Designing a minibinder against a bacterial heme-binding protein

Target, a bacterial heme-binding protein: MMISLDLAKQLTSIAIKQAEQQEFNICVSVVDLAGLLVHFQRMDDAPLGAIDVAVKKARTAALFQTNSAELGTMAKPGGAIYTLEATNGGLISFGGGVMIRNEQGKVIGAIGVAGATLEADEAIAQFAVQQ

Starting binder, 88 residues: SEEIVEAFAGLSSREEKRAFLRDLREEVREKAREVLEAYEGDDSEDARLRRKFARNAAEAVDEALSAPGTREGAAYVINLSNQLIALQ

Predicted structure:
Amino acid sequence: MMISLDLAKQLTSIAIKQAEQQEFNICVSVVDLAGLLVHFQRMDDAPLGAIDVAVKKARTAALFQTNSAELGTMAKPGGAIYTLEATNGGLISFGGGVMIRNEQGKVIGAIGVAGATLEADEAIAQFAVQQ
Amino acid sequence: SEEIVEAFAGLSSREEKRAFLRDLREEVREKAREVLEAYEGDDSEDARLRRKFARNAAEAVDEALSAPGTREGAAYVINLSNQLIALQ
Repeated sequence: MMISLDLAKQLTSIAIKQAEQQEFNICVSVVDLAGLLVHFQRMDDAPLGAIDVAVKKARTAALFQTNSAELGTMAKPGGAIYTLEATNGGLISFGGGVMIRNEQGKVIGAIGVAGATLEADEAIAQFAVQQ
Repeated sequence: SEEIVEAFAGLSSREEKRAFLRDLREEVREKAREVLEAYEGDDSEDARLRRKFARNAAEAVDEALSAPGTREGAAYVINLSNQLIALQ
């Protein structure tokens, strides 16, 4: 089952509210299982470089069914899949990309958060999908 | 790889797609078995990810086979290709 627009909007709204509470300005993207964009929001003061990064973090998590933070241990210089980021038109193998699961635990898409710190991006994404 | 995704996309009928996926499933299951055995009991992060990719690949081909003519089936073929790249 693919993620719905309605759920994508809800998760994005949760991520934005979390970022506001922590005084961060982020971009948030949600993609489906194929890594195709479903919904995107940019806070007014988000760094413009965060637009592409948020999309790629989400795509990474969906396309590998593996959170982007997890891939970083192998996709780094000297790692077994170091060139992974050059695939699929460009991917991001560091934190902030998190799989979205339905009530049955099946992955239906992914969310990507960028514009805060690396740790905050990941934490906001995780918080959103757990609500 | 891109090779699997392109081959699948080039098939015109559900029957052809199903046959392609059945053959691919046997290869994927054998590869997944090899990986799970090779890294059995290894607690390193690298080994954990390799086992995860192997399980993801096996699941992806099964999911694709359950709905071969659908958008969801095509998404699982893309996912499978990426898992196999990660296992090289």

The binder meets the site with two helices. Helix 3 lies along target Thr66, Glu70, Met74 and Ile81, while helix 4 covers target Leu33, Ala34, Leu63 and Phe64. All structures and outcomes here are computed by a model, and none comes from an experiment.

Each mutant is compared with the parent, the best design so far, and its swaps carry forward only if it does better. Swaps always name binder residues.

1. Q: With Lys52Tyr + Ala60Phe + Ala86Trp, does the binder hold onto the target any differently?

A: Yes, it is predicted to hold on better, and becomes the parent. On helix 3, Tyr52 trades lysine's salt bridge with target Glu70 for hydrogen bonds to target Thr66 and the Gln65 backbone. Phe60 reaches target Gln65, where alanine had no steady contact. On helix 4, Ala86 only grazed the surface, whereas Trp86 rests against target Phe64, Ile81 and Leu84. A large ring plausibly suits that hydrophobic patch, but the three swaps share the credit.

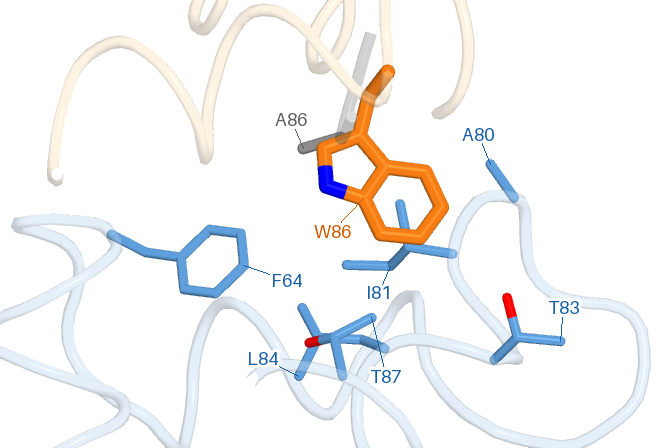
Ala86Trp, with the old side chain gray, the new one orange, and target residues including Phe64, Ile81 and Leu84 blue. The close-ups each come from a single predicted structure, whose polar contacts are dashed; only those that persist from model to model count as bonds in the text.

2. Q: Can Arg18Glu + Leu49Thr out-bind the parent?

A: Yes, by a large predicted margin, and it becomes the parent. The smaller, polar Thr49 keeps leucine's contact with target Met74 and touches target Ala80 instead of Ile81. Binder Tyr52 now reaches target Met74, and binder Trp86 target Thr87, suggesting a closer fit. Binder position 18, on helix 2, has no steady contact either way, though it may still contribute.

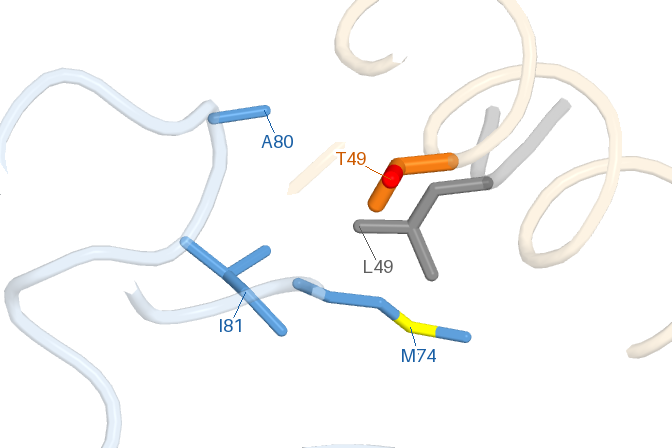
Leu49Thr beside target Met74, Ala80 and Ile81.

3. Q: What does Tyr52Arg + Ala75Tyr do to binding?

A: It severely impairs predicted binding, leaving no reliable model of the complex. Binder Ala75, on helix 4, nestles against target Met2, Leu33 and Ala34, where tyrosine may not fit. Arg52 also replaces the residue that hydrogen-bonds to target Thr66.

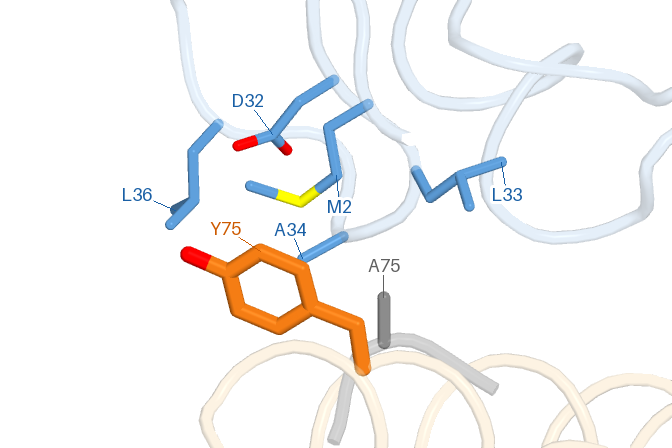
Ala75Tyr beside target Met2, Leu33 and Ala34.

4. Q: Could you please say whether Asp46Tyr + Ser66Lys loses or gains affinity?

A: It gains predicted affinity and becomes the parent. Tyr46, on helix 3, gives up aspartate's hydrogen bond to the target Ala80 backbone but lies across target Gly79 and Ala80, perhaps covering that loop better. Lys66, like the serine, has no steady contact. Elsewhere, binder Arg71 gains a salt bridge with target Asp32. Neither swap is tested alone.

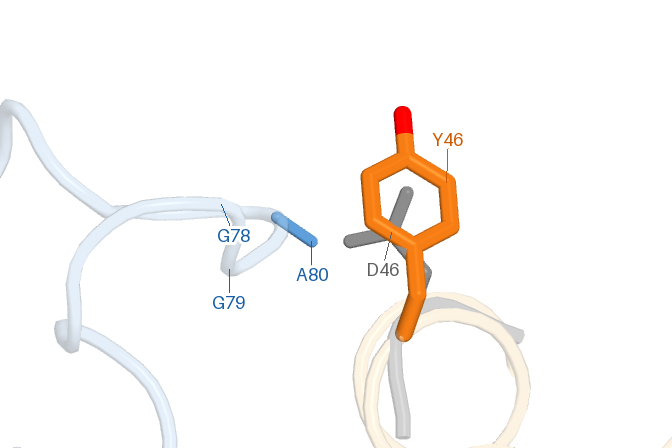
Asp46Tyr beside target Gly78, Gly79 and Ala80.

5. Q: Is Asn56Thr + Asn82Thr affinity-enhancing, affinity-reducing or neutral?

A: Strongly affinity-reducing, by prediction. On helix 4, Thr82 keeps contact with target Phe64 and gains a hydrogen bond to the target Leu63 backbone, but loses asparagine's bond to target Asn88. Thr56 loses a faint contact with target Phe64 and Thr66. The missing bond may matter more than the new one.

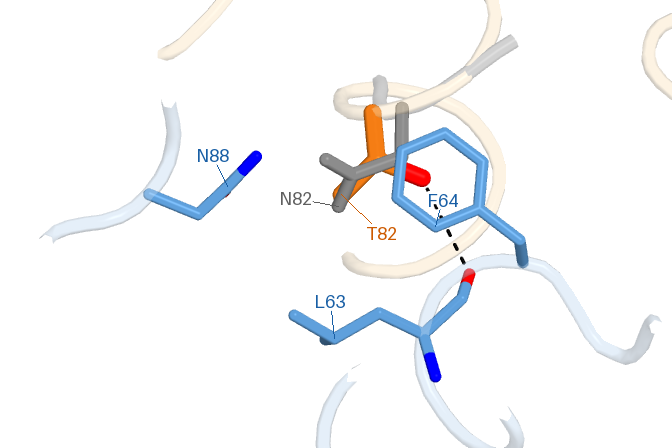
Asn82Thr beside target Leu63, Phe64 and Asn88.

6. Q: Does Glu63Leu + Asn82Phe change the binder's hold?

A: Yes, its predicted hold is far weaker, and it cannot be placed with confidence. In the parent, Glu63 pairs with target Lys106 and Asn82 hydrogen-bonds to target Asn88. Neither hydrophobic replacement can make those bonds, a likely reason for the loss.

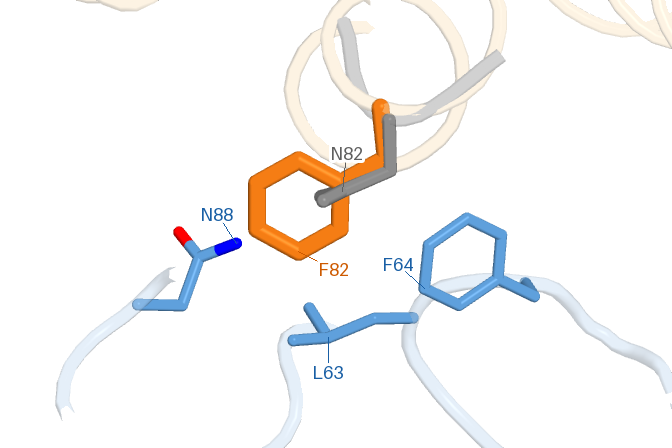
Asn82Phe beside target Leu63, Phe64 and Asn88.

7. Q: Can Phe60Leu + Glu72Asp + Gln83Leu out-bind the parent?

A: No, it is predicted to fall far short. Leu60 still touches target Gln65, and Leu83 meets target Phe64 more fully than glutamine did. Asp72 keeps its hold on target Met1 but loses the salt bridge with target Lys106, perhaps because it is shorter. Binder Trp86 also leaves target Thr87, so several causes are possible.

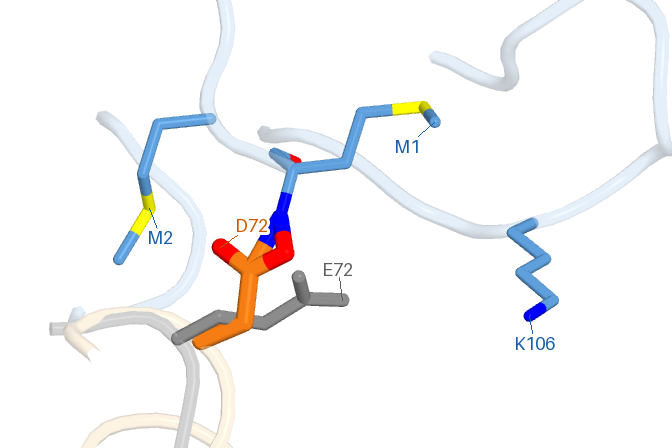
Glu72Asp beside target Met1, Met2 and Lys106.

8. Q: How does Asn56Asp + Tyr76Pro + Asn82Thr affect binding?

A: It greatly impairs modelled binding, and no trustworthy placement emerges. Proline removes a ring that rested on target Leu33 and may distort helix 4. The mutant also replaces binder Asn82, the partner of target Asn88, and adds a charge where the parent skims target Phe64.

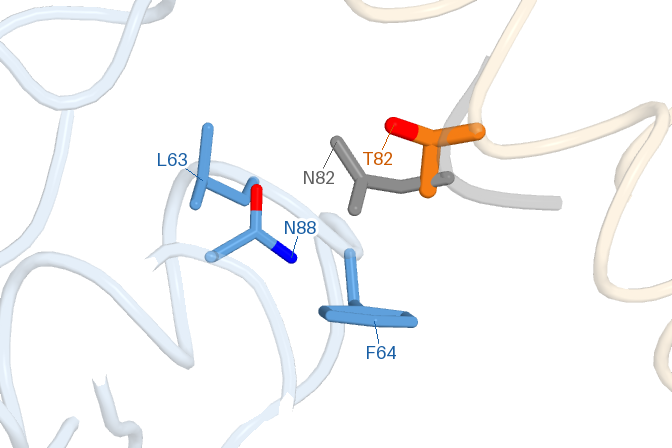
Asn82Thr, with the mutant laid onto the parent's pose, beside target Leu63, Phe64 and Asn88.

9. Q: Would you tell me whether Tyr52Lys + Gln83Asn loses or gains affinity?

A: It loses a great deal of predicted affinity. Lys52 still lies against target Thr66 and Met74 but lacks tyrosine's hydrogen bond to that threonine. Asn83, like glutamine, only brushes target Leu63 and Phe64. This points toward the lost tyrosine without proving it responsible.

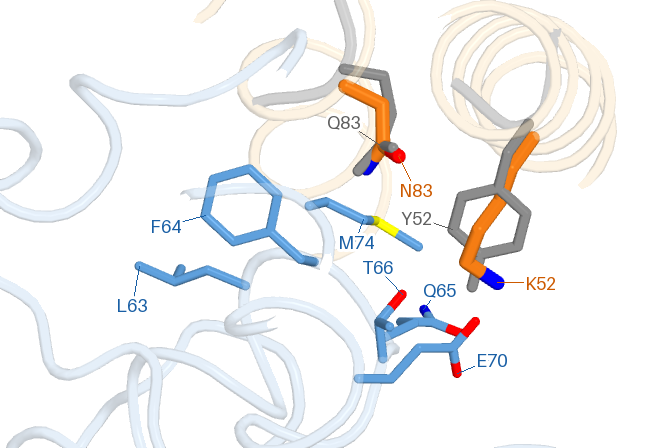
Tyr52Lys + Gln83Asn beside target Leu63, Phe64, Thr66 and Met74.

10. Q: How would you classify Thr49Val + Ile78Trp: enhancing, reducing or neutral?

A: It sharply reduces predicted affinity. Val49 keeps threonine's contacts with target Met74 and Ala80. On helix 4, Trp78 turns a marginal contact into packing against target Leu63 and a hydrogen bond to target Asn88. However, binder Tyr46 leaves target Gly79, and binder Asn79 loses packing against target Gln65. The bulky ring may shift the binder, but the contacts do not clearly explain so large a drop.

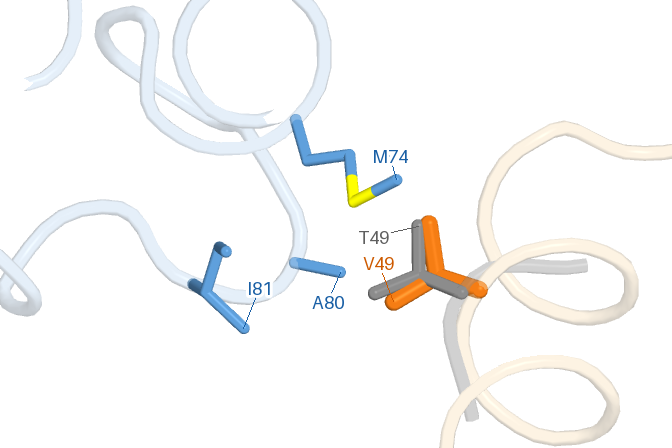
Thr49Val beside target Met74, Ala80 and Ile81.

11. Q: If we swap in Glu72Arg + Asn79Gln, does the binder hold on differently?

A: Yes, it is predicted to hold far less well. Arg72 reverses a charge, losing the salt bridge with target Lys106 and the hydrogen bond to target Met1. Asn79, on helix 4, bonds to the backbone of target Leu33, Ala62 and Leu63; the longer Gln79 adds packing but drops the bond to target Leu63. Extra packing apparently cannot replace these polar links.

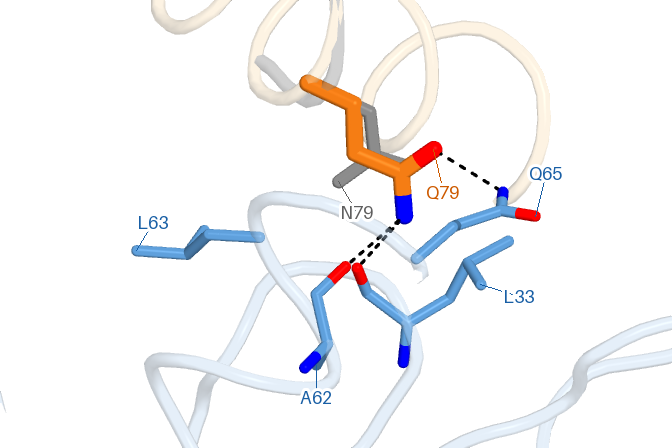
Asn79Gln beside target Leu33, Ala62, Leu63 and Gln65.

12. Q: Can Asn79Glu + Asn82His bind more tightly than the parent?

A: No, its predicted binding falls far short, with no dependable bound structure. The parent's asparagines hydrogen-bond to the target backbone and to target Gln65 and Asn88. Charged glutamate cannot donate hydrogen bonds and histidine has a different shape, so this network probably breaks.

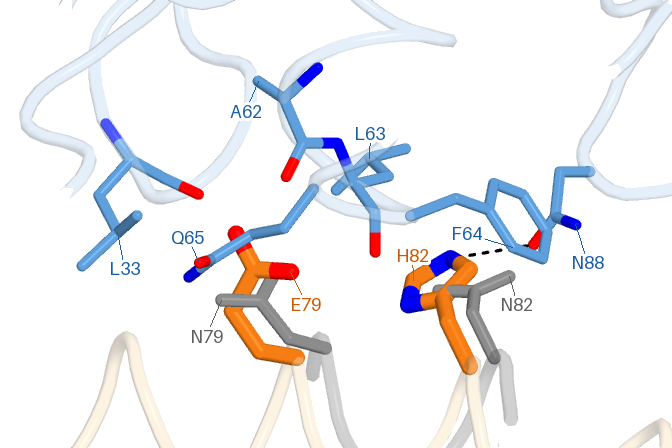
Asn79Glu + Asn82His beside target Leu33, Ala62, Leu63, Phe64, Gln65 and Asn88.

13. Q: What effect does Tyr52Lys + Glu72Met have on binding?

A: It badly impairs computed binding. Lys52 forms a salt bridge with target Glu70 but abandons target Thr66 and Met74. Met72 touches target Met1 and Leu33 without glutamate's hydrogen bond or salt bridge, and binder Arg71 parts from target Asp32. The new charge pair seems poor compensation.

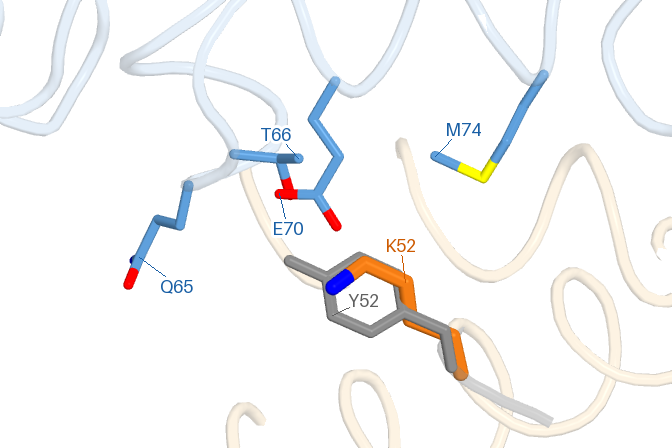
Tyr52Lys beside target Gln65, Thr66, Glu70 and Met74.

14. Q: Could you tell me whether Glu45Asp + Ile78Leu loses or gains affinity?

A: Neither: predicted affinity is about the same, so the parent stays. Asp45 loses a glancing contact with target Thr73 and Met74, while Leu78 sits more fully against target Ala34 and Leu63. Both original residues were marginal to the interface, which may explain the tolerance.

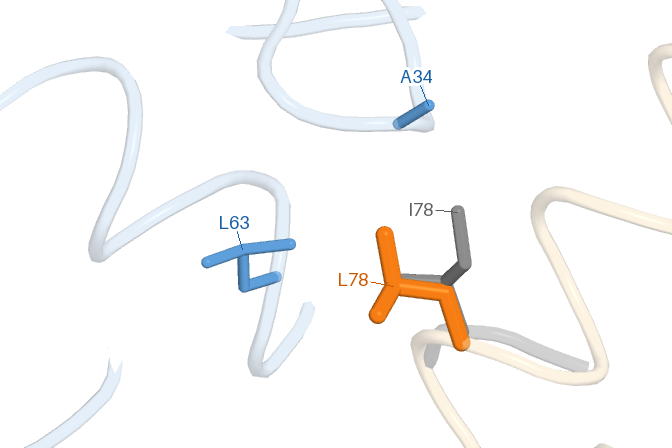
Ile78Leu beside target Ala34 and Leu63.

15. Q: Does Glu45Leu + Tyr46Met count as enhancing, reducing or neutral?

A: Neutral in predicted affinity, so neither swap is kept. Leu45, like glutamate, only skims the target. Met46 covers target Gly79 and Ala80 as tyrosine did, suggesting that this loop does not require an aromatic ring.

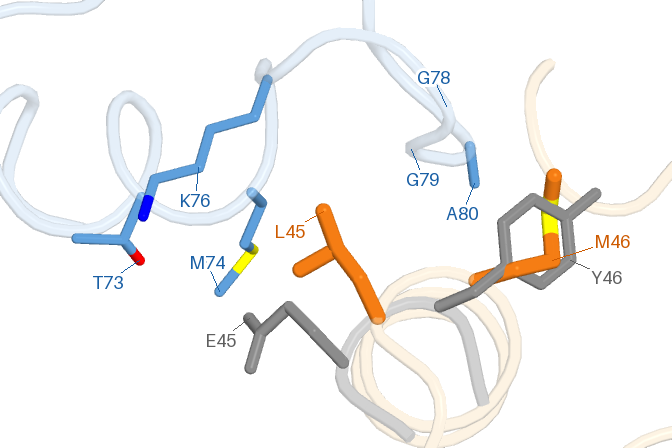
Glu45Leu + Tyr46Met beside target Thr73, Met74, Gly79 and Ala80.

16. Q: With Tyr52His + Arg71His, is the binder's hold any different?

A: Yes, the modelled hold is much weaker. His52 keeps the hydrogen bond to target Thr66 and the contact with target Met74, but no longer packs against that threonine. His71, shorter and mostly uncharged, loses arginine's salt bridge with target Asp32. Either loss could be responsible.

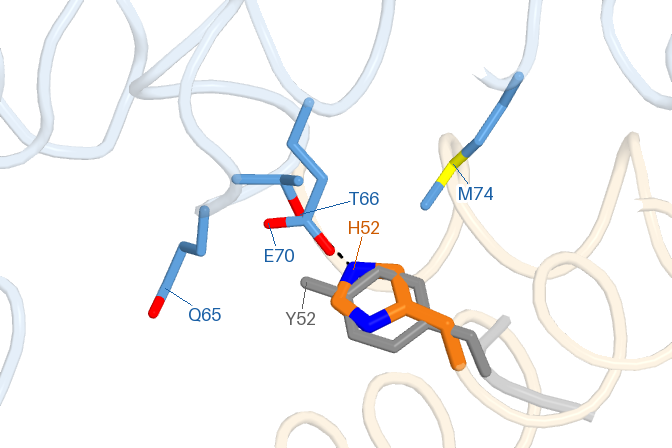
Tyr52His beside target Gln65, Thr66, Glu70 and Met74.

17. Q: Can Glu45Leu + Phe53Tyr out-bind the parent?

A: No, it is predicted to fall far short, and its position on the target is uncertain. Leu45 is tolerated in mutant 15, so suspicion falls on Tyr53. The parent's Phe53 sits against target Phe64 and Ile81, where an added hydroxyl may find neither room nor a partner.

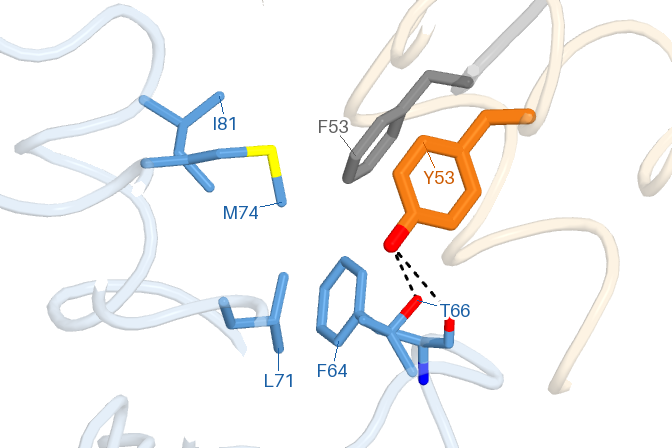
Phe53Tyr beside target Phe64, Leu71, Met74 and Ile81.

18. Q: What does Thr49Ile + Ala75Ser do to binding?

A: It greatly impairs predicted binding. Ile49 keeps target Met74 but loses target Ala80, and Ser75 keeps target Leu33 and Ala34 but loses target Met2. Binder Tyr46, Tyr52 and Trp86 also shed contacts. Extra bulk on helix 3, or a hydroxyl in a nonpolar spot on helix 4, may unsettle the fit.

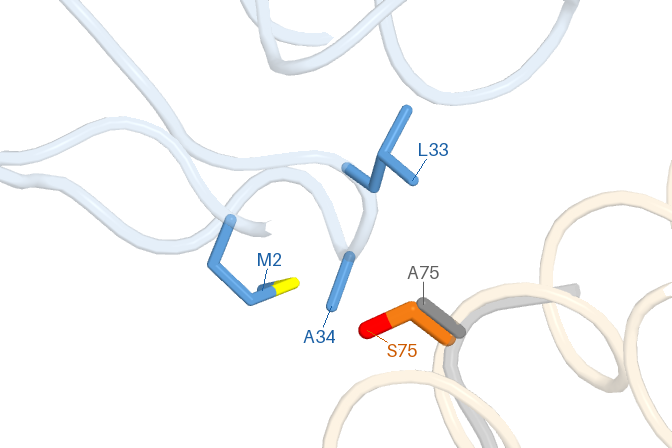
Ala75Ser beside target Met2, Leu33 and Ala34.

The best design overall is mutant 4, predicted to bind far better than the start. It carries Arg18Glu + Asp46Tyr + Leu49Thr + Lys52Tyr + Ala60Phe + Ser66Lys + Ala86Trp.

Final binder: SEEIVEAFAGLSSREEKEAFLRDLREEVREKAREVLEAYEGDDSEYARTRRYFARNAAEFVDEALKAPGTREGAAYVINLSNQLIWLQ

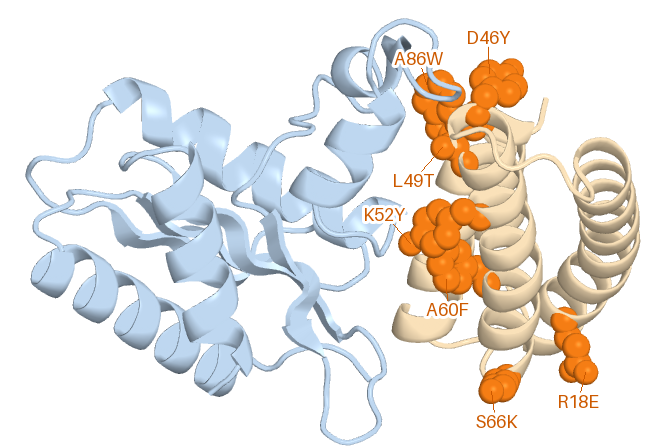
The final complex, with the target pale blue, the binder pale orange, and side chains that differ from the start as orange spheres.

What does this target want from a binder? Since swaps always come in groups, preferences at single positions are inferences. The predictions favor aromatic side chains at the hydrophobic patch: binder Phe53 against target Phe64 and Ile81, and binder Trp86 against target Ile81 and Leu84. Nearby, they favor binder Tyr52 bonding to and packing against target Thr66, and binder Phe60 on target Gln65. The target loop around Ala80 suits threonine at binder position 49 and tyrosine or methionine at 46.

The predictions also favor keeping the polar links. Binder Asn79 bonds to the target backbone and binder Asn82 to target Asn88. Binder Glu63 and Glu72 pair with target Lys106, and binder Arg71 with target Asp32.

Binder position 45 tolerates change, and 78 accepts leucine. Otherwise the predictions argue against altering the length or charge of those polar side chains, replacing binder Tyr52 or the small Ala75, adding a hydroxyl at binder position 53, or placing proline at 76 or tryptophan at 78.